The target was a MazF family transcriptional regulator from Pseudonocardiales, possibly just one domain of it, with this sequence: MRRGEVWRYRSVIEREGRSPLRLILSADSLIASSSVPTVYGAHFADTDPQSLVAVRVGEFGWANLVEIDRPLRSRLIERVGEATTVEMEQIDNALRATFEL

The starting design was a minibinder of 79 residues: GLREIARDIRRLEAKLRALEEELRRARRSPEFERIFEEWKRVIYELFRLAPPENRHLVLKAYVAILRERKRARAIRAAQ

Backbone model:
Amino acid sequence: MRRGEVWRYRSVIEREGRSPLRLILSADSLIASSSVPTVYGAHFADTDPQSLVAVRVGEFGWANLVEIDRPLRSRLIERVGEATTVEMEQIDNALRATFEL
Amino acid sequence: GLREIARDIRRLEAKLRALEEELRRARRSPEFERIFEEWKRVIYELFRLAPPENRHLVLKAYVAILRERKRARAIRAAQ
Repeated sequence: MRRGEVWRYRSVIEREGRSPLRLILSADSLIASSSVPTVYGAHFADTDPQSLVAVRVGEFGWANLVEIDRPLRSRLIERVGEATTVEMEQIDNALRATFEL
Repeated sequence: GLREIARDIRRLEAKLRALEEELRRARRSPEFERIFEEWKRVIYELFRLAPPENRHLVLKAYVAILRERKRARAIRAAQ
């Protein structure tokens, strides 16, 4: 697992029509730390959220940086792909915009 | 129609350029923060009209101005 990878998340409560995917946002050094059972992830939307901080990532949909959560590592069950370098540059900018950094 | 949207985009872009010039002139003043809030309102209007393929450019411009804000805050903190 590395920053920028797209993983399938198994939620406790399944909801129809909601993407099970997460974009991994945590730094690789924090992902490598075994003392923390969670990572930061962005939700995906299947339709365009029309948000300045929503970024299209390949065929996975829109990573919506308004919707960041902390999935348990044990519930990230399958790596399905990763964002490109260009897409991650847009994600980084969306994070900066979200927090006005 | 498309001509009206394109005209509105050009008008908003001109307004952004004018506000950006005002931001540069206000770097040593608390006025920078007030002008930044007006600039931000215009950037969100531009985002609503921008074609989806151009949204990353609007985001890039926003981040560039956030950098200018950091510089302005550093200048004022040193006064």

The site on the target combined a loop carrying D48, Q50, S51 and L52, a helix carrying Q90, N93, A94, R96 and A97, and the chain's last residues, E100 and L101. The binder faced it with its second and third helices. From the second, Y44 and F47 lay against the target's loop, and K40 formed a salt bridge with the target's E100. From the third, H56, V58, L59, Y62, V63 and L66 lined the site, while R55 and R69 paired with the target's D48 and E100, respectively.

Every structure and change in binding described here was computed, and none was checked by experiment. Each mutant was built from and compared with the reference, the best design up to that point, which at first was the starting design.

The mutant Y44H+V58T+L66Y was a poorer predicted binder than the reference. The binder's Y44 had rested on the target's L52, but histidine made no steady contact, whereas T58 kept the valine's contact with that leucine. Y66 still touched the target's E100 but no longer reached L101. The binder's K40, Y62 and R69 also lost their polar links to E100, and its R67 came near the target's R96, another positive charge. Disruption around E100 may explain the decline, though it could not be assigned to any one mutation.

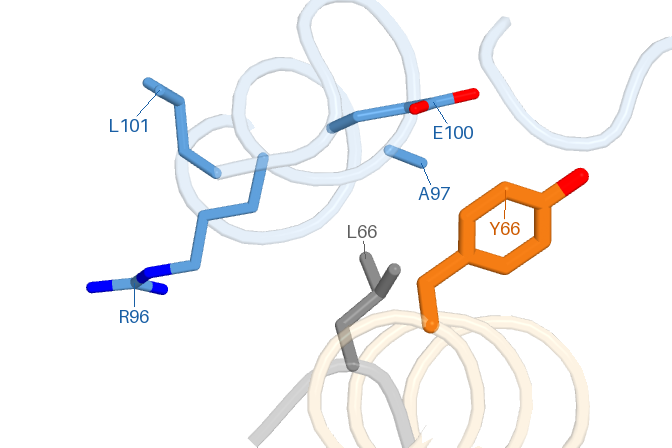
L66Y is shown beside the target's R96, A97, E100 and L101, with the old side chain in gray, the new one in orange and target residues in blue. Only one of the repeated predictions is pictured each time, with dashes for its possible hydrogen bonds; the text goes by what most predictions agree on, which may be fewer bonds.

With F47Q+H56Q+V63M, predicted binding was greatly reduced. The binder's F47 had covered the target's Q50, S51 and L52; glutamine stayed against the last two and hydrogen-bonded to the backbone of Q50. Q56 and M63 kept their predecessors' partners. The binder's R55 gained contacts with the target's loop, while its L66 lost touch with the target's L101. These modest shifts did not readily explain so large a drop.

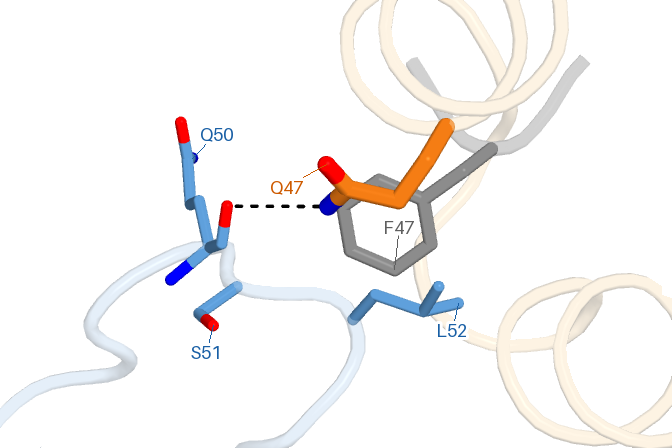
F47Q is shown with the target's Q50, S51 and L52.

The calculation strongly disfavored the single mutation L66K. Leucine at this third-helix position had lain against the target's E100 and L101. Lysine made a salt bridge with E100 and a hydrogen bond to the backbone of the target's A97, but it gave up L101. Meanwhile the binder's K40 and Y62 lost their bonds to E100, and its R67 approached the target's R96. A new salt bridge can look attractive in isolation, but this one seems to have cost both a hydrophobic contact and existing polar ones.

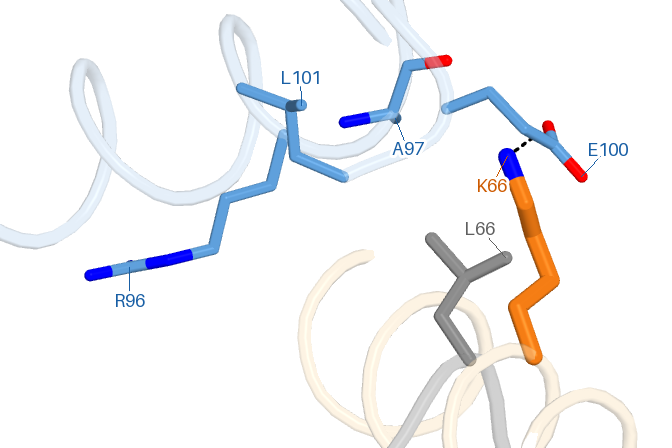
L66K is shown among the target's R96, A97, E100 and L101.

K40D+L59F+K70R was much less likely to bind, by the model. No reliable bound arrangement emerged, so only the old contacts offered clues. Aspartate put a negative charge where the binder's K40 had paired with the target's acidic E100. Phenylalanine added bulk where L59 had fitted among the target's L52, N93 and A94. Either could have been harmful, and the binder's K70, which had no steady partner, could not be ruled out.

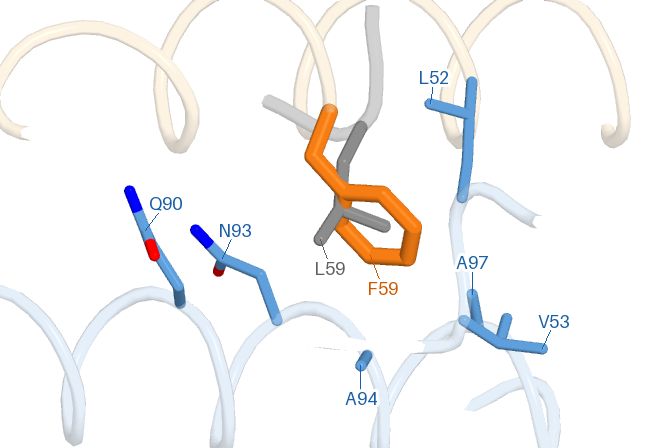
L59F is shown with the target's L52, V53, Q90, N93, A94 and A97.

K70Y alone was expected to be a far weaker binder. Again the model could not place the binder with confidence. The original lysine, late in the third helix, had made no steady contact with the target, so lost contacts did not account for the result. A position with no obvious partner was evidently not always free to change.

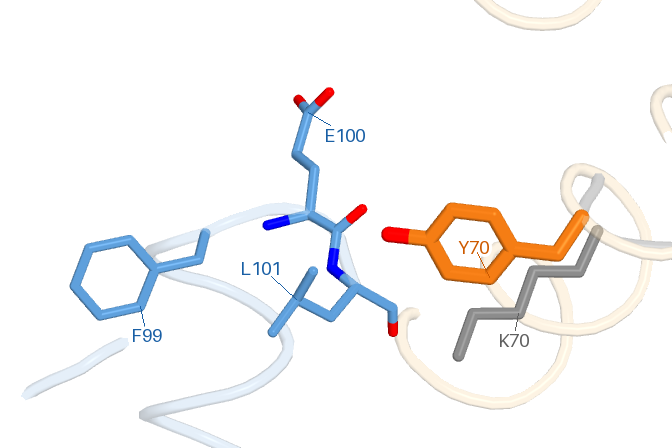
K70Y, laid onto the pose of the reference, is shown with the target's F99, E100 and L101.

H56Q improved predicted binding and became the new reference. Near the start of the binder's third helix, glutamine lay against the target's Q90, just as histidine had. A flexible, neutral amide may suit that polar neighbor better than a ring does, but no new contact marked the gain. This mutation had also been part of the disfavored F47Q+H56Q+V63M, a reminder that a group's outcome says little about each member.

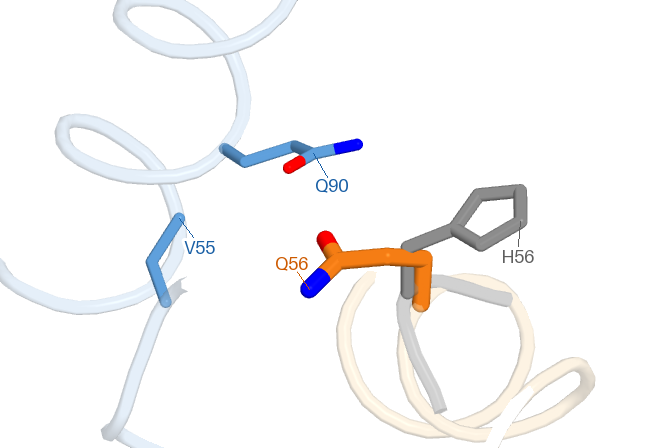
H56Q is shown next to the target's V55 and Q90.

After K60R, predicted binding was essentially unchanged, and the mutation was not kept. Lysine and arginine at this position of the binder both only grazed the target's N93. Exchanging one long, positive side chain for another at the rim of the interface apparently mattered little.

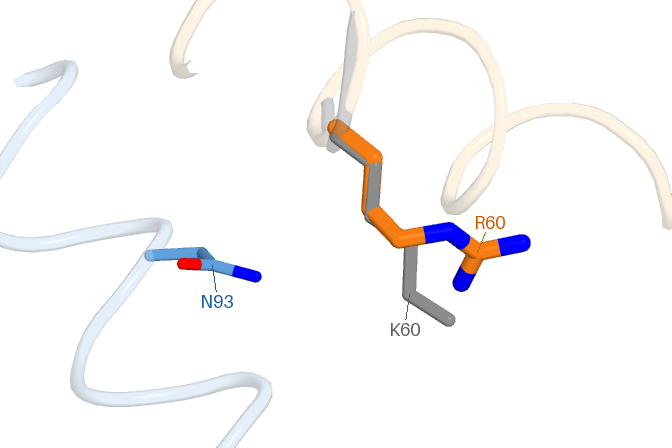
K60R is shown beside the target's N93.

L66K, now on the reference carrying Q56, gave a much poorer predicted binder. The leucine had again touched the target's E100 and L101, and this time the lysine mutant had no dependable pose at all. The same result in both backgrounds supported the inference that the end of the target's chain was better met by leucine than by a charged side chain.

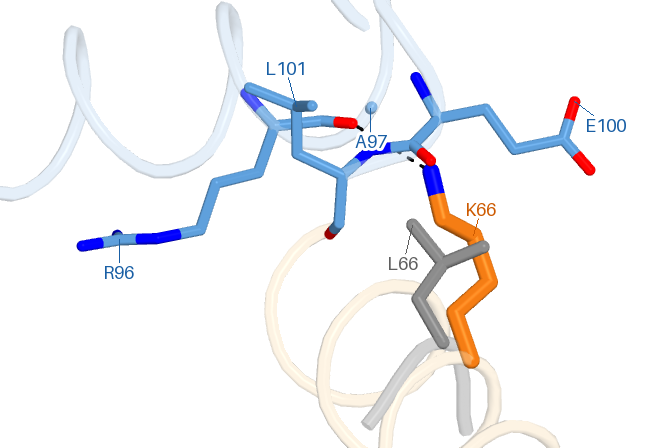
L66K is shown with the target's R96, A97, E100 and L101.

Q56H+Y62M+V63D was disfavored by the calculation. The binder's Y62 had pressed against the target's L52 and A97 and hydrogen-bonded to E100; methionine only brushed the first two and could not make that bond. D63 stayed against the target's N93 and formed a salt bridge with R96, which valine had simply touched. H56 still met the target's Q90, but it reversed a favorable mutation. Whatever the new charge pair contributed, it did not make up for the rest.

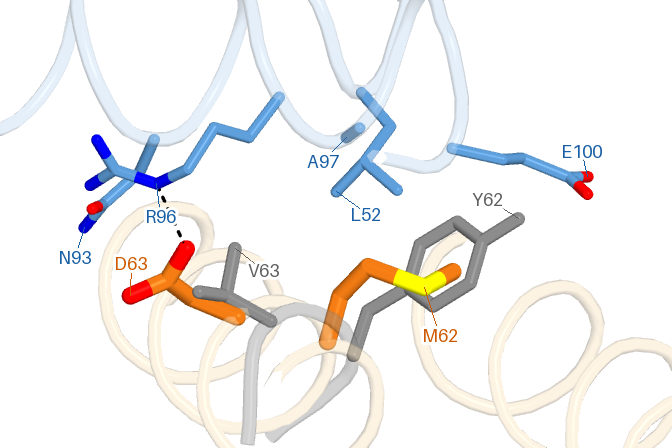
Y62M and V63D are shown with the target's L52, N93, R96, A97 and E100.

Predicted binding fell sharply for F36L+Q56L+L66M. The position of the bound mutant was too uncertain to read new contacts from it. In the reference, the binder's F36 had only skimmed the target's E100, Q56 had met Q90, and L66 had met E100 and L101. Leucine removed the polar group at position 56, and methionine changed the shape at position 66, but their effects could not be separated from that of F36L.

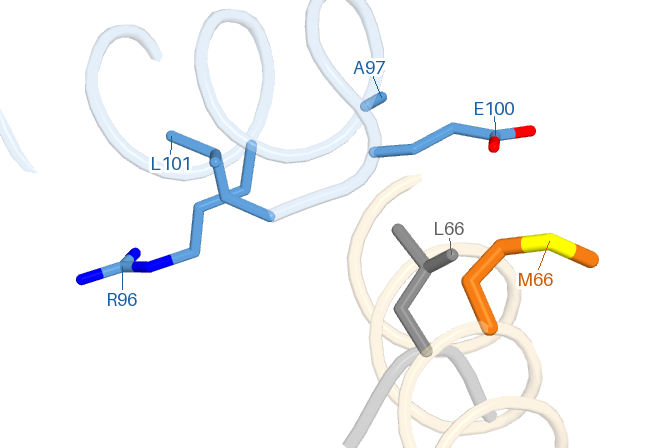
L66M is shown near the target's R96, A97, E100 and L101.

By the model, Y44T+F47W+R55K was far less likely to bind. W47 covered the same stretch of the target's loop as phenylalanine had, but the short T44 no longer reached L52, and K55 lost arginine's salt bridge with the target's D48. Lysine keeps the charge, yet lacks the reach and the broad hydrogen-bonding tip of arginine. The binder's V58 also came off L52, and its Y62 lost the bond to E100. Together these changes suggested a loosened hold on the loop.

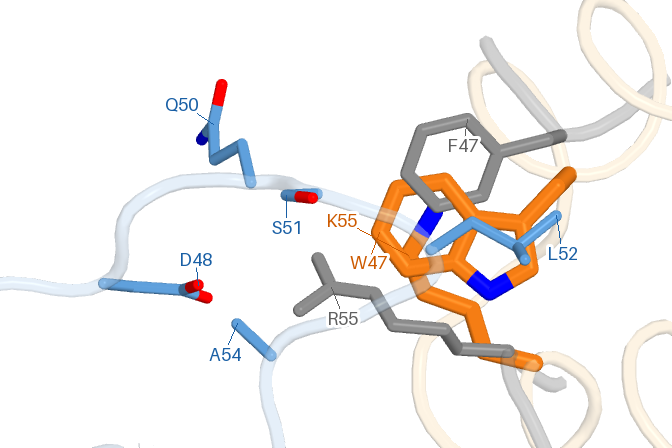
F47W and R55K are shown with the target's D48, Q50, S51, L52 and A54.

R69F was a much weaker binder in the prediction. In the reference, this third-helix arginine held the target's E100 through both a salt bridge and a hydrogen bond to its backbone. Phenylalanine could make neither and found no steady partner. The binder's Y62 lost its bond to E100 too, and a new contact between its K70 and the target's L101 did not compensate. As a single mutation, this was good evidence that arginine's charge and hydrogen bonding mattered here.

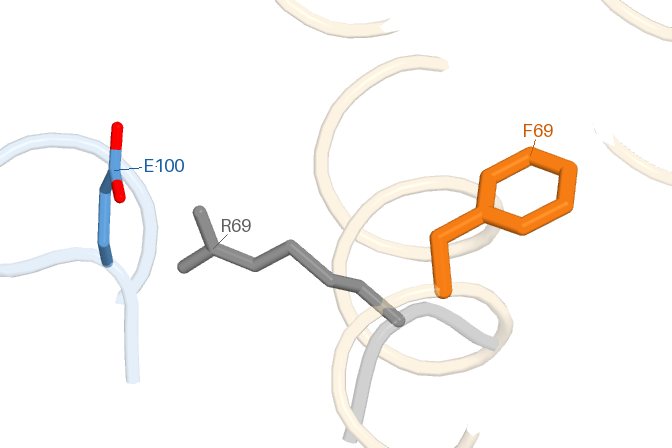
R69F is shown with the target's E100.

F47N+V58I+A61G was a better predicted binder, and all three mutations passed into the reference. The binder's N47 kept only L52 of the target loop residues that phenylalanine had covered. I58 stayed on L52 with a slightly larger hydrophobic side chain, and G61, like the alanine before it, had no steady target contact. The binder's R55 gained a hydrogen bond to the backbone of the target's S51. A snugger fit around the loop was plausible, although no mutation could be credited alone. An aromatic ring at position 47 was evidently not required.

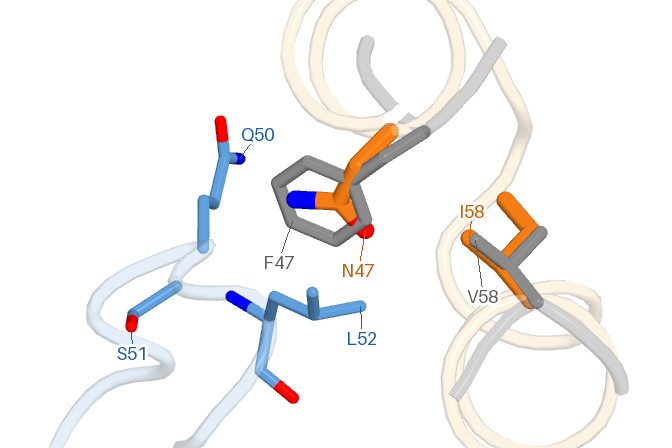
F47N and V58I are shown against the target's Q50, S51 and L52.

K40N+Y44F+Y62M was strongly disfavored by the calculation. The binder's F44 kept the contact with the target's L52, and M62 still lay against L52 and A97, though without tyrosine's hydrogen bond to E100. Neutral N40 lost the salt bridge to E100. The binder's R69 also lost its bond to that residue's backbone, and its L66 slipped off the target's L101. The binder's E37 was no longer near E100's like charge, but any relief was apparently outweighed by the weaker grip on the target's chain end.

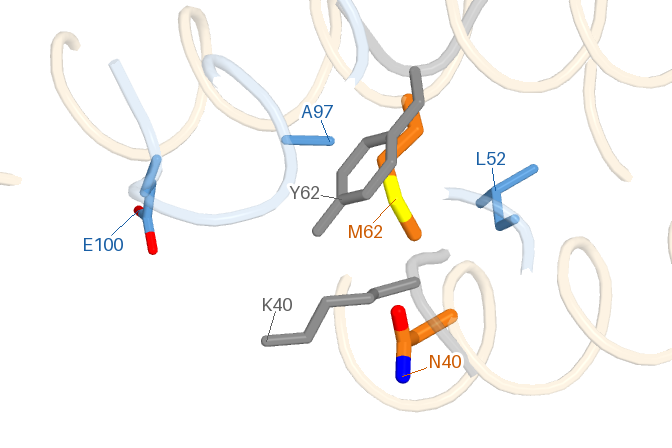
Y62M and K40N are shown with the target's L52, A97 and E100.

L59A+V63M+R69H was expected to be a much weaker binder, and it yielded no trustworthy complex. The binder's L59 had bridged the target's L52, N93 and A94, a space that alanine would probably leave partly empty. Methionine lengthened the side chain facing the target's N93 and R96. Histidine, shorter than arginine and mostly uncharged, was unlikely to preserve the pairing with E100. Any of these could have contributed.

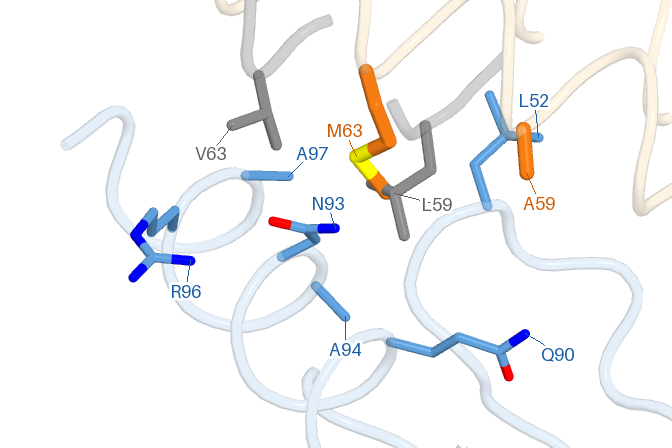
V63M and L59A are shown with the target's L52, Q90, N93, A94, R96 and A97.

With L2P+F32Y+Y62F, predicted binding was improved, and this mutant became the reference. Neither position 2 in the binder's first helix nor position 32 in its second had a steady target contact, before or after. F62 kept the ring against the target's L52 and A97 but, lacking a hydroxyl, gave up the hydrogen bond to E100. The binder's K40 now lay against E100 as well as pairing with it, while R69 lost its backbone bond but kept its salt bridge. The tyrosine hydroxyl was therefore dispensable in this setting, though the contacts did not reveal which mutation brought the gain.

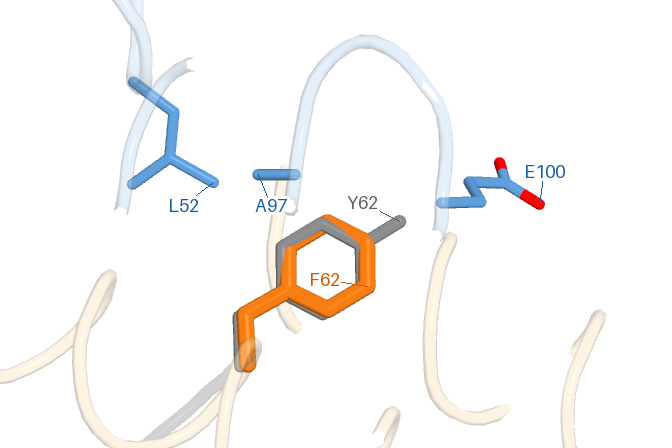
Y62F is shown with the target's L52, A97 and E100.

That mutant was the best design overall, a far better predicted binder than the start, with a confidently modelled interface. It carried L2P+F32Y+F47N+H56Q+V58I+A61G+Y62F, giving this sequence: GPREIARDIRRLEAKLRALEEELRRARRSPEYERIFEEWKRVIYELNRLAPPENRQLILKGFVAILRERKRARAIRAAQ

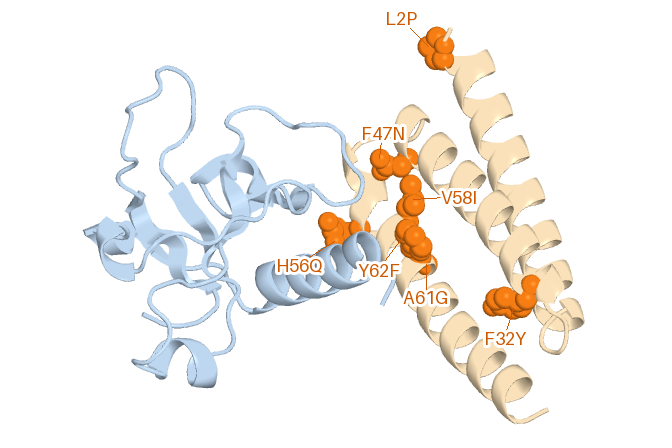
The final complex is shown with the target in pale blue, the binder in pale orange and the side chains that differ from the start as orange spheres.

Taken together, the predictions favored a binder that surrounded the target's L52 with mostly hydrophobic side chains: Y44, I58, L59 and an aromatic ring at position 62, with room for a small polar residue at 47. They favored arginine at 55 for the target's D48 and loop backbone, glutamine at 56 for Q90, and a compact valine at 63 against N93 and R96. At the target's chain end, they favored leucine at 66 reaching L101, with K40 and R69 supplying positive charge to E100.

The clearest changes to avoid in the binder, each disfavored on its own, were lysine at 66, phenylalanine at 69 and tyrosine at 70. Removing the charge at 40, shortening 44 or 55, resizing 59, or placing methionine at 62 or 63 appeared only in disfavored combinations, so those warnings were less certain. Throughout, a new salt bridge was no guarantee of better predicted binding, and every favored mutant kept both L52 covered and E100 paired.